# Nanobody variants against PqqD

The target was coenzyme PQQ synthesis protein D (PqqD) from Cyanophyceae.

Target sequence: MTSSLKLQIPDHIVYQDIDGELVLLDLNQGVYYGLKDVGKRCWELIAENHDRAGIIEAVAQEYDVSPELLISDLDALFADFTSKGLVTIAE

Starting nanobody, numbered sequentially rather than by an antibody scheme: EVQLVESGGGLVQPGGSLRLSCAASGGTGKIRYMGWFRQAPGKEREFVAAIRVSSGGTAYADSVKGRFTISADNSKNTAYLQMNSLKPEDTAVYYCAKLSNKRLSDWGQGTLVTVSS

Folding the sequences together gives this model.
């Protein structure tokens, strides 16, 4: 049951939109990342305090993808964000 | 709202140095994060450097690492970009921005840096 999973952006992770690409800056580690398309949309929804279920629903409505592939891809993305320290698990 | 004013741009020869300033005024809060970005003629805007004002934590684009240094003066609500060993490809309009972990930020108006013989 992961419907309550909610991610939050730590204080030291900042971001800006540069000509349609979202640049994420980790000011503790001194590294940066780029996000576009679905990845960027997921980040925006996390920043707006949506939980996993809400993000999956929004992306499913906005993109033409199969539900099974979408859920698998989004969970991999959330794990990737977490492993890089870009987000943490919230309650 | 917070107003951001860049200054310090100009014409400089290759190998030279410039120091840009970004002064923030207006608004109600301390500036916690500041960033520099640039846009060369005919190109997309790109990230240059950012700083966490309280800790001094920084990040740099690979193209400027070792040549540019970002710093901040918390008492003046101002960030600086020291640009050394300047190259013609550093020619651009340089913008500063207040950064956040919660929302996208407004840009400054920009200051032109031209590196040319």
């Amino acid at each position: 049951m992961t419907s309550s999973l909610k991610l939050q952006i730590p204080d030291h992770i900042v971001y800006q939109d540069i000509d349609g690409e979202l640049v994420l800056l980790d000011l503790n580690q001194g590294v940066y990342y780029g996000l576009k398309d679905v990845g960027k949309r997921c980040w925006e929804l996390i920043a707006e305090n949506h939980d996993r279920a809400g993000i999956i629903e929004a992306v499913a409505q906005e993109y033409d993808v199969s539900p099974e592939l979408l859920i698998s891809d989004l969970d991999a993305l959330f794990a990737d964000f977490t492993s890089k320290g870009l987000v943490t698990i919230a309650e | 709202e917070v107003q951001l004013v860049e200054s310090g741009g100009g014409l400089v020869q290759p190998g030279g140095s410039l120091r840009l300033s970004c002064a923030a005024s207006g608004g109600t809060g301390k500036i916690r994060y500041m960033g520099w970005f640039r846009q060369a003629p005919g190109k997309e805007r790109e990230f240059v450097a950012a700083i966490r004002v309280s800790s001094g934590g920084t990040a740099y684009a690979d193209s400027v690492k070792g040549r540019f240094t970002i710093s901040a003066d918390n008492s003046k609500n101002t960030a600086y970009l020291q640009m050394n060993s300047l190259k013609p490809e550093d020619t651009a309009v340089y913008y500063c921005a207040k950064l956040s972990n919660k929302r996208l930020s407004d840009w400054g108006q920009g200051t032109l840096v031209t590196v040319s013989s």

All structures and binding outcomes here were computational predictions, and none came from an assay.

Variant 1 combined p.Tyr33Leu in CDR1 with p.Lys102Ser and p.Ser105Tyr in CDR3. Tyr33 had hydrogen-bonded to target Asp11 and rested against Val14 and Leu27, while the backbones of Lys102 and Ser105 bonded to target Tyr15 and Gln16, respectively. The variant underperformed the starting sequence badly in silico. No reliable binding pose emerged, and no one mutation could be blamed.

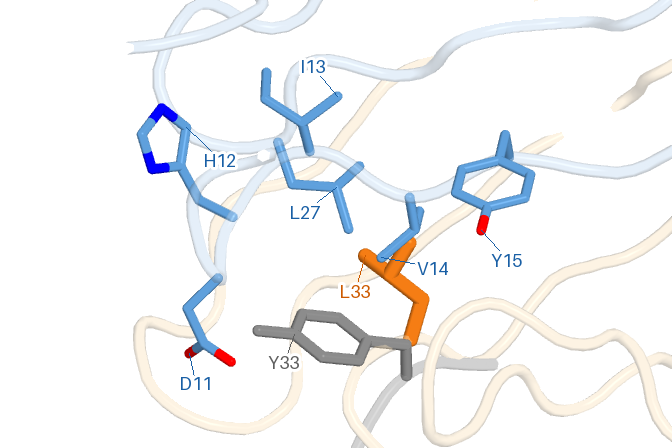
p.Tyr33Leu overlaid on the parent pose near target Asp11, Val14 and Leu27, with the old side chain gray, the new one orange and target residues blue. These views use one predicted model apiece and draw its polar contacts as dashes; the text follows the consensus of the predictions, so the two can differ.

Variant 2 carried p.Tyr33Gln, p.Gly57Ala and p.Ser105Ile. Tyr33 and Ser105 had held target Asp11 and Gln16, and Gly57 in CDR2 had grazed Leu27. It came out far behind in the prediction, without a dependable pose. Like variant 1, it removed the ring at 33 and added bulk at 105, either of which might have mattered.

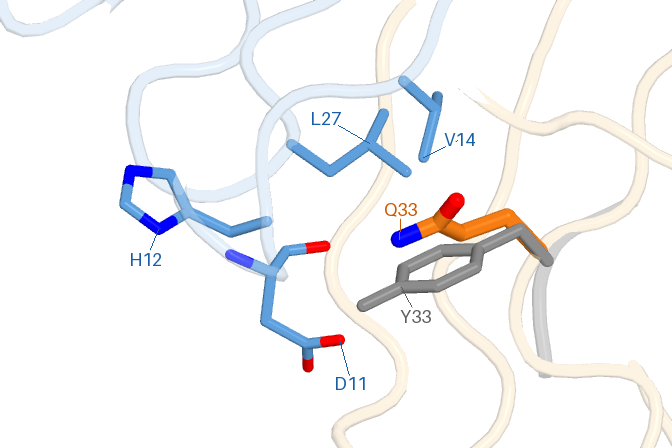
p.Tyr33Gln overlaid on the parent pose near target Asp11, Val14 and Leu27.

Variant 3 introduced p.Arg32Asn, p.Tyr33Asp and p.Asn101Gln. All three original residues had touched target Asp11, Arg32 through a salt bridge, and Asn101 had also bonded to the Ile9 backbone. The prediction was essentially level, so the parent sequence stayed. Asn32 and Asp33 made little contact, but the longer Gln101 bonded to the backbones of target Pro10 and Ile13 and engaged Tyr15. These gains may have offset losing Asp11.

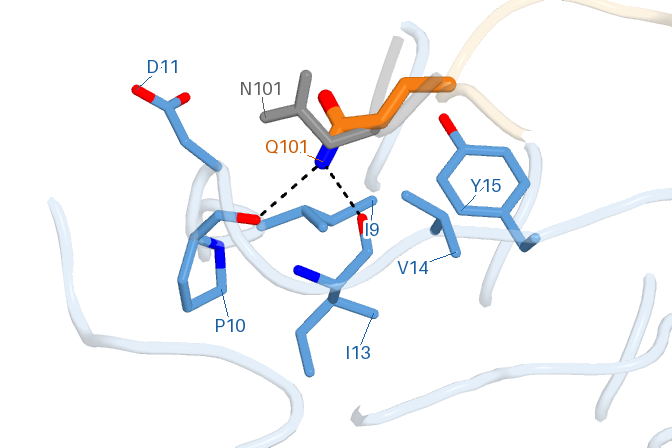
p.Asn101Gln with target Ile9, Pro10, Asp11, Ile13 and Tyr15.

Variant 4 made three CDR3 mutations, p.Asn101Gln, p.Arg103Phe and p.Ser105Gly. Asn101 had lain along target Ile9 to Asp11, and Arg103 and Ser105 had used their backbones to bond to Tyr15 and Gln16. It outperformed the start in silico and became the parent sequence. Gln101 repeated its variant 3 contacts, and Gly105 only brushed Gln16. Phe103 nestled among target Tyr15, Leu22 and the helix residues Trp43, Glu44 and Ala47. Covering that largely hydrophobic patch plausibly helped, although the mutation was not tested alone.

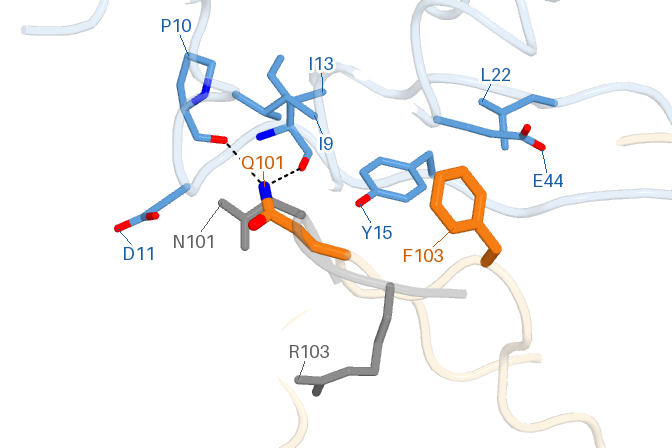
p.Asn101Gln and p.Arg103Phe with target Pro10, Ile13, Tyr15, Leu22 and Glu44.

Variant 5 was p.Ser100Phe alone, at a CDR3 residue whose backbone had paired with that of target Tyr15. The mutation was expected to hurt severely, and the model found no convincing pose. A large ring probably could not fit where the two main chains ran so close.

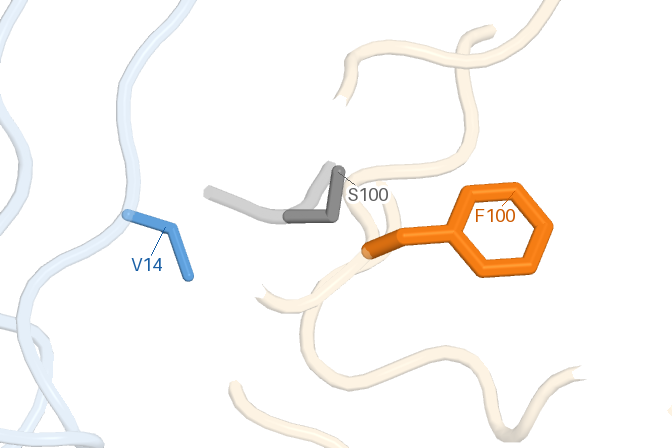
p.Ser100Phe overlaid on the parent pose beside target Val14.

Variant 6 paired p.Gly57Tyr with p.Phe103Val. Gly57 had skimmed target Leu27, and Phe103 had covered the patch around Leu22 and Trp43. This pair fell far behind in the prediction and could not be placed with confidence. Valine may have been too short for the patch, though Tyr57 could also have interfered.

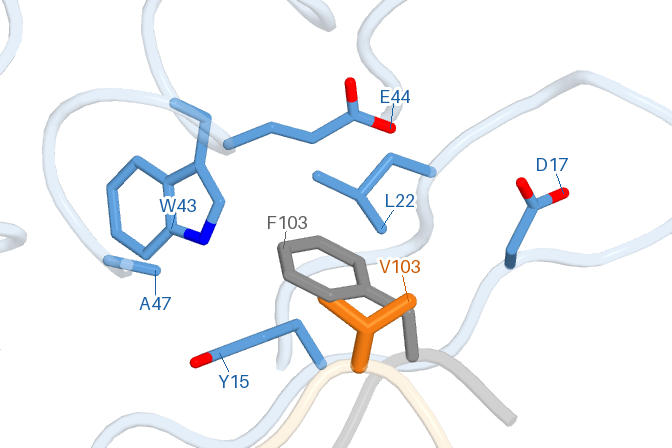
p.Phe103Val with target Tyr15, Leu22, Trp43, Glu44 and Ala47.

Variant 7 contained p.Tyr33Arg and p.Gly57Ile. In this parent sequence, Tyr33 had leaned on target Val14 and Leu27, with Gly57 at the edge of Leu27. The variant underperformed in silico. Arg33 kept those contacts and bonded to the target's Asp11 backbone, while Ile57 reached Leu27 and Asn28. Binder Ala50 lost Leu27, but the contacts did not clearly explain the decline.

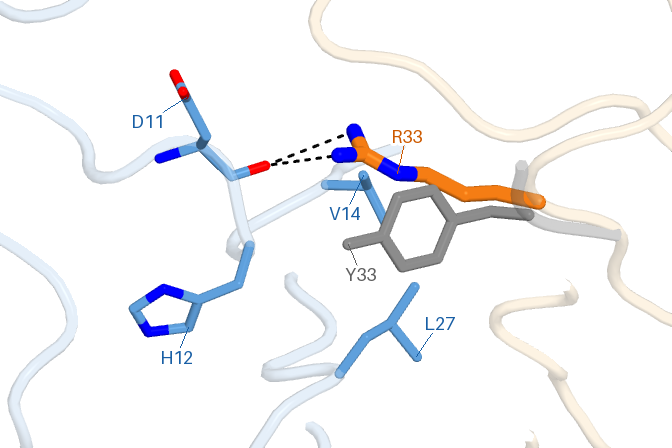
p.Tyr33Arg with target Asp11, His12, Val14 and Leu27.

Variant 8 changed only Gly105, which had lightly touched target Gln16, through p.Gly105Pro. It came out far behind in the prediction. Pro105 pressed against Gln16, which gained backbone bonds from binder Ser100 and Lys102 but lost its bond from Phe103 and its contact with Phe37. The rigid proline ring probably forced CDR3 into a less suitable shape.

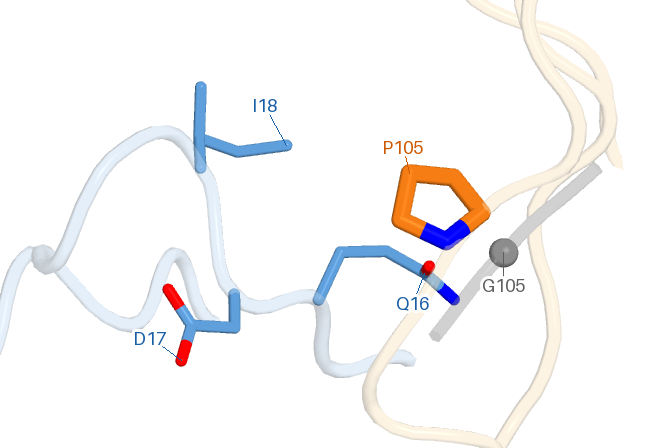
p.Gly105Pro with target Gln16, Asp17 and Ile18.

Variant 9 joined p.Gln101Ser to p.Phe103Glu. Gln101 had bonded to the backbone of target Pro10 and Ile13, and Phe103 had occupied the Trp43 patch. Together they were expected to hurt greatly, and no trustworthy pose was found. Serine likely lacked the reach, while glutamate would have put a negative charge on a hydrophobic surface beside target Glu44.

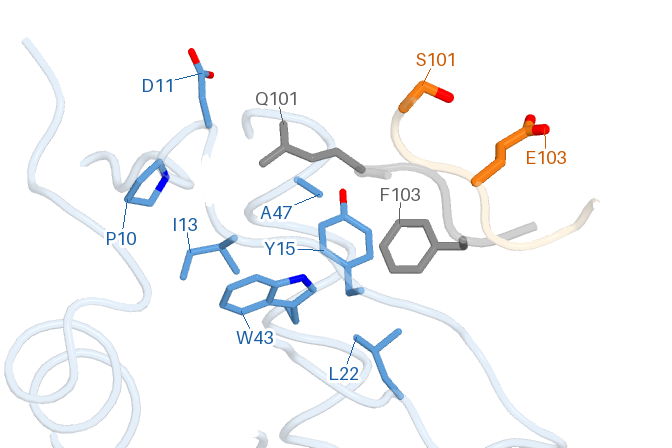
p.Gln101Ser and p.Phe103Glu overlaid on the parent pose near target Pro10, Ile13, Tyr15 and Trp43.

Variant 10 was p.Thr58Ser in CDR2, where threonine had made glancing contact with target Leu27 and Gly30. It came out ahead in the prediction and became the parent sequence. Ser58 remained just as peripheral, but neighboring Ala59 gained contact with target Val31. Dropping the methyl branch may have let this stretch settle closer.

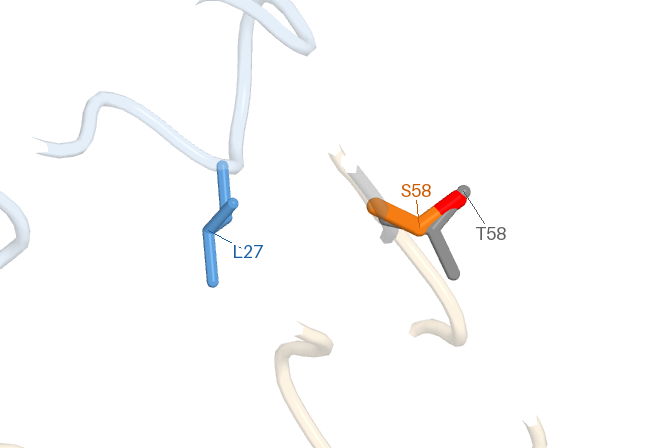
p.Thr58Ser beside target Leu27.

Variant 11 comprised p.Ser58Val, p.Gln101Ile and p.Gly105Tyr. Ser58 had brushed target Leu27 and Gly30, Gln101 had bonded to Pro10 and Ile13, and the Gly105 backbone had by now bonded to Gln16. In silico it underperformed heavily, leaving the pose uncertain. Isoleucine could not supply glutamine's side-chain hydrogen bonds, and bulk at 58 or 105 may have added to the damage.

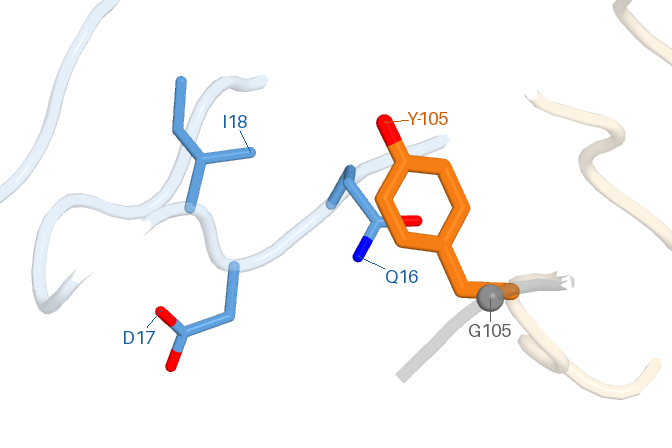
p.Gly105Tyr overlaid on the parent pose near target Gln16, Asp17 and Ile18.

Variant 12 tested p.Ser100Arg at the residue paired with the target's Tyr15 backbone. The prediction put it far behind, with no credible pose. Since a charged chain fared like the ring in variant 5, size was the likely shared problem.

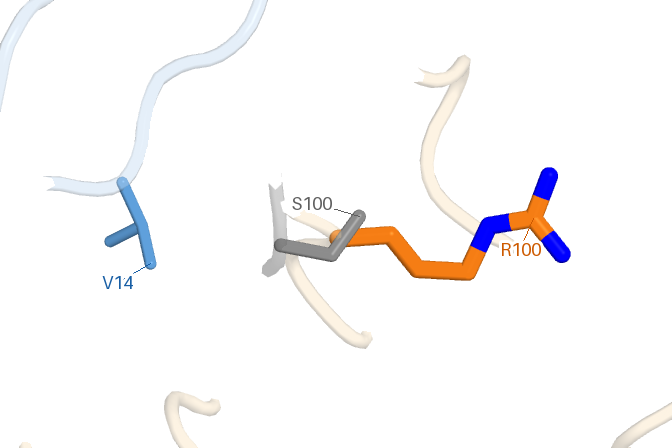
p.Ser100Arg overlaid on the parent pose beside target Val14.

Variant 13 brought together p.Arg52Ser, p.Ser100Gly and p.Phe103Pro. Arg52 in CDR2 had touched target Leu27 and bonded to Asn28, and Ser100 had paired with Tyr15. Phe103 had covered its patch and made backbone bonds to Gln16 and Asp17. The combination was expected to hurt. Ser52 kept only Leu27, Gly100 preserved the pairing, and Pro103 merely grazed Gln16. Proline, with neither an aromatic ring nor a backbone NH, was the likeliest cause.

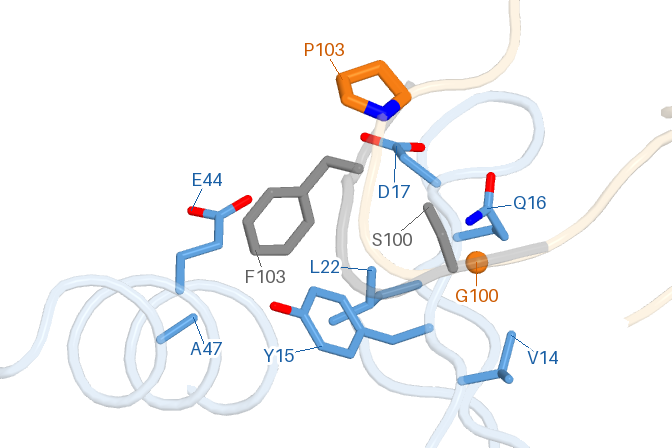
p.Ser100Gly and p.Phe103Pro with target Val14, Tyr15, Gln16, Asp17 and Leu22.

Variant 14 consisted of p.Ala59Gly and p.Phe103Leu. Ala59 had sat against target Gly30 and Val31, and Phe103 against the Trp43 patch. It underperformed by a wide margin in silico and yielded no secure pose. Both mutations trimmed nonpolar surface at the interface, so either could have been responsible.

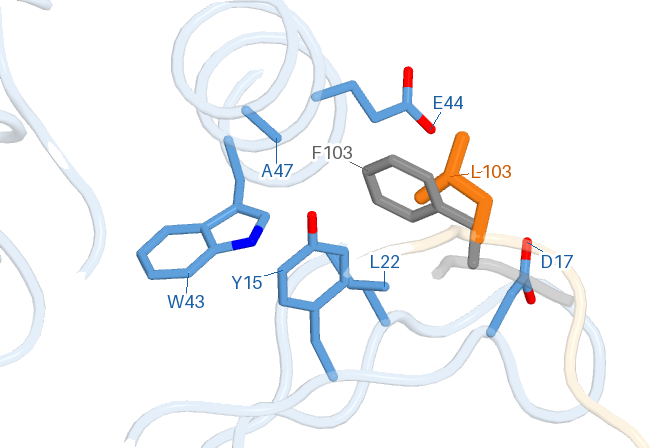
p.Phe103Leu with target Tyr15, Leu22, Trp43, Glu44 and Ala47.

Variant 15 carried p.Ala50Leu, p.Ser100Trp and p.Phe103Ile. Ala50 in CDR2 had fitted against target Leu25 and Leu27, while Ser100 and Phe103 had held the strand from Tyr15 to Asp17. This variant came out far behind in the prediction. The nanobody adopted a different pose, with Leu50 on target Ile18 and Val23, and Trp100 and Ile103 just reaching Tyr32. Crowding at 50 or 100 may have ruled out the original arrangement.

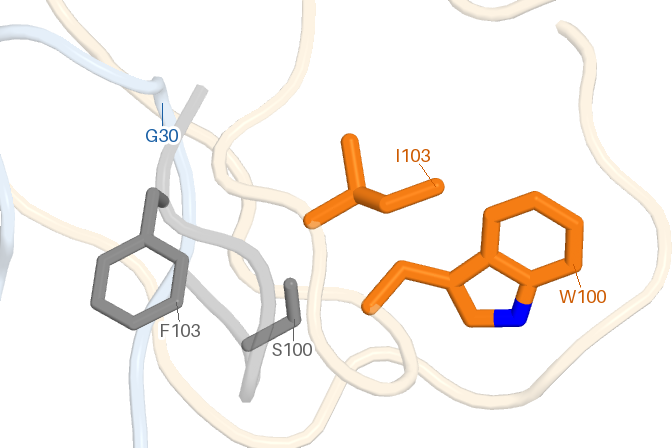
p.Ser100Trp and p.Phe103Ile near target Gly30, with the old binder overlaid on the new pose.

Variant 16 combined p.Ile51Leu with p.Phe103His. Ile51 in CDR2 had scarcely met target Leu27, whereas Phe103 had spanned Tyr15, Leu22 and the helix. A large loss in predicted binding followed. Leu51 stayed marginal, and His103 only brushed target Tyr15 and Asp17. The smaller, more polar ring apparently suited the hydrophobic patch poorly.

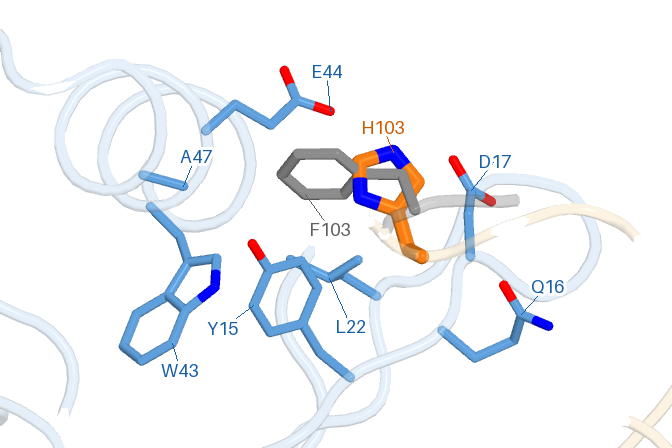
p.Phe103His with target Tyr15, Asp17, Leu22, Trp43 and Ala47.

Variant 17 introduced p.Arg52Tyr and p.Lys102Val. Arg52 had contacted target Leu27 and Asn28, and Lys102 had only skimmed Tyr15. The pair was expected to hurt substantially, and no pose was well supported. The old contacts did not explain so large a loss, though a branched valine might have strained CDR3.

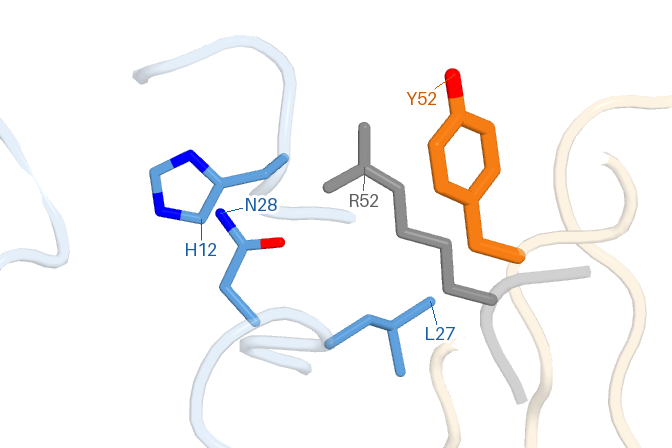
p.Arg52Tyr with target His12, Leu27 and Asn28.

Variant 18 was the single reversion p.Gln101Asn. Gln101 had bonded to target Pro10, Ile13 and Tyr15. It severely underperformed the parent sequence in silico. Asn101 held no stable contact, and binder Ala50 and Arg52 also lost interactions. Asparagine had engaged the target in the starting design, so the need for glutamine's extra methylene probably depended on the surrounding mutations.

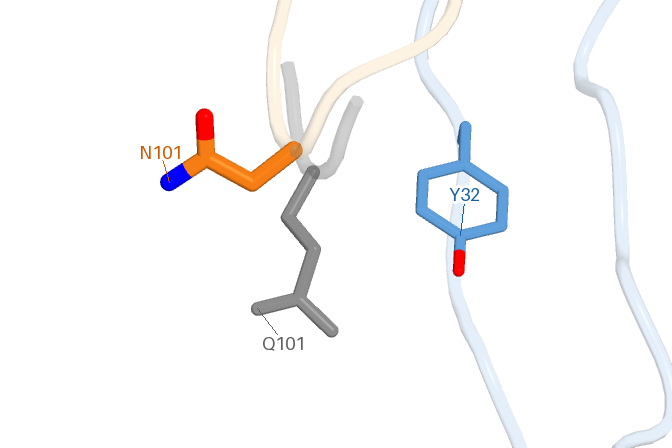
p.Gln101Asn near target Tyr32, with the old binder overlaid on the new pose.

Variant 19 paired p.Arg52Asp with p.Leu104Asn. Arg52 had lain against target Leu27 and bonded to Asn28, while Leu104 in CDR3 had only grazed Gln16. It came out ahead in the prediction and replaced the parent sequence. Asp52 kept Leu27 without the Asn28 bond, and Asn104 stayed marginal. The contacts did not explain the gain, and neither mutation could be credited separately.

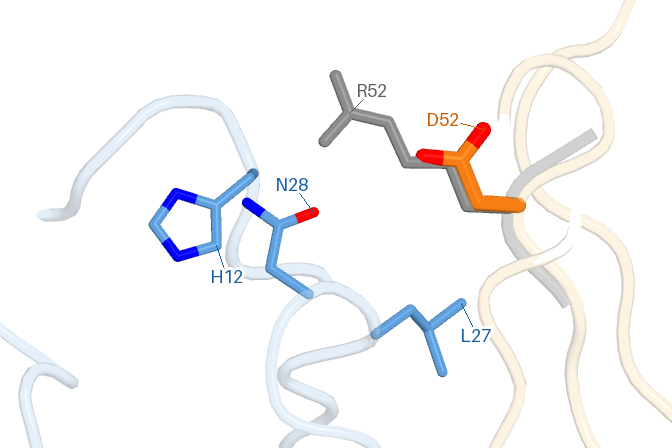
p.Arg52Asp with target His12, Leu27 and Asn28.

Variant 19 was the best design overall, far outperforming the start in silico with a confidently predicted interface. It carried p.Arg52Asp, p.Thr58Ser, p.Asn101Gln, p.Arg103Phe, p.Leu104Asn and p.Ser105Gly.

Final nanobody: EVQLVESGGGLVQPGGSLRLSCAASGGTGKIRYMGWFRQAPGKEREFVAAIDVSSGGSAYADSVKGRFTISADNSKNTAYLQMNSLKPEDTAVYYCAKLSQKFNGDWGQGTLVTVSS

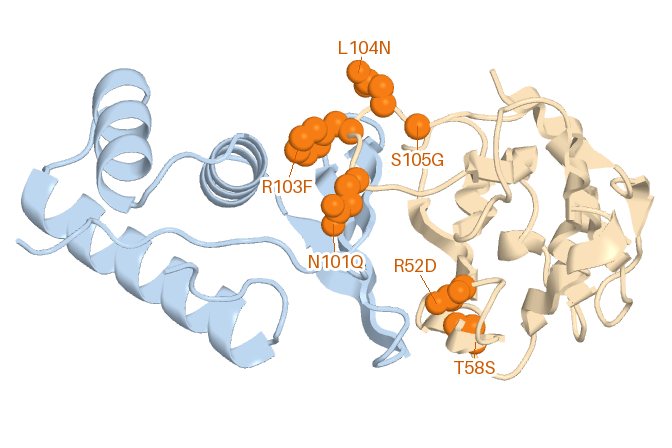
The final complex, with the target pale blue, the nanobody pale orange and side chains that differ from the start as orange spheres.

The predictions favored a CDR3 whose backbone bonded along target Tyr15 to Asp17, with small residues at binder positions 100 and 105. They favored Gln101 for reaching the backbone of target Pro10 and Ile13, and Phe103 for covering the patch of Tyr15, Leu22, Trp43, Glu44 and Ala47. Every variant that replaced Phe103 fell behind, although each carried other mutations too.

The rest of the modelled interface was mostly nonpolar. Binder Tyr33 and Leu99 covered target Val14, while framework Phe37 and Trp107 met Gln16 and Ile18. Framework Phe47 and the small Ala50 and Ala59 lay across the surface from target Val23 to Tyr32. The predictions preferred serine to threonine at 58, accepted Asp52 together with Asn104, and did not require a salt bridge to target Asp11. They argued against bulk at 100, proline at 105 and shortening Gln101, and less directly against large side chains at 105 or giving up the phenyl ring at 103.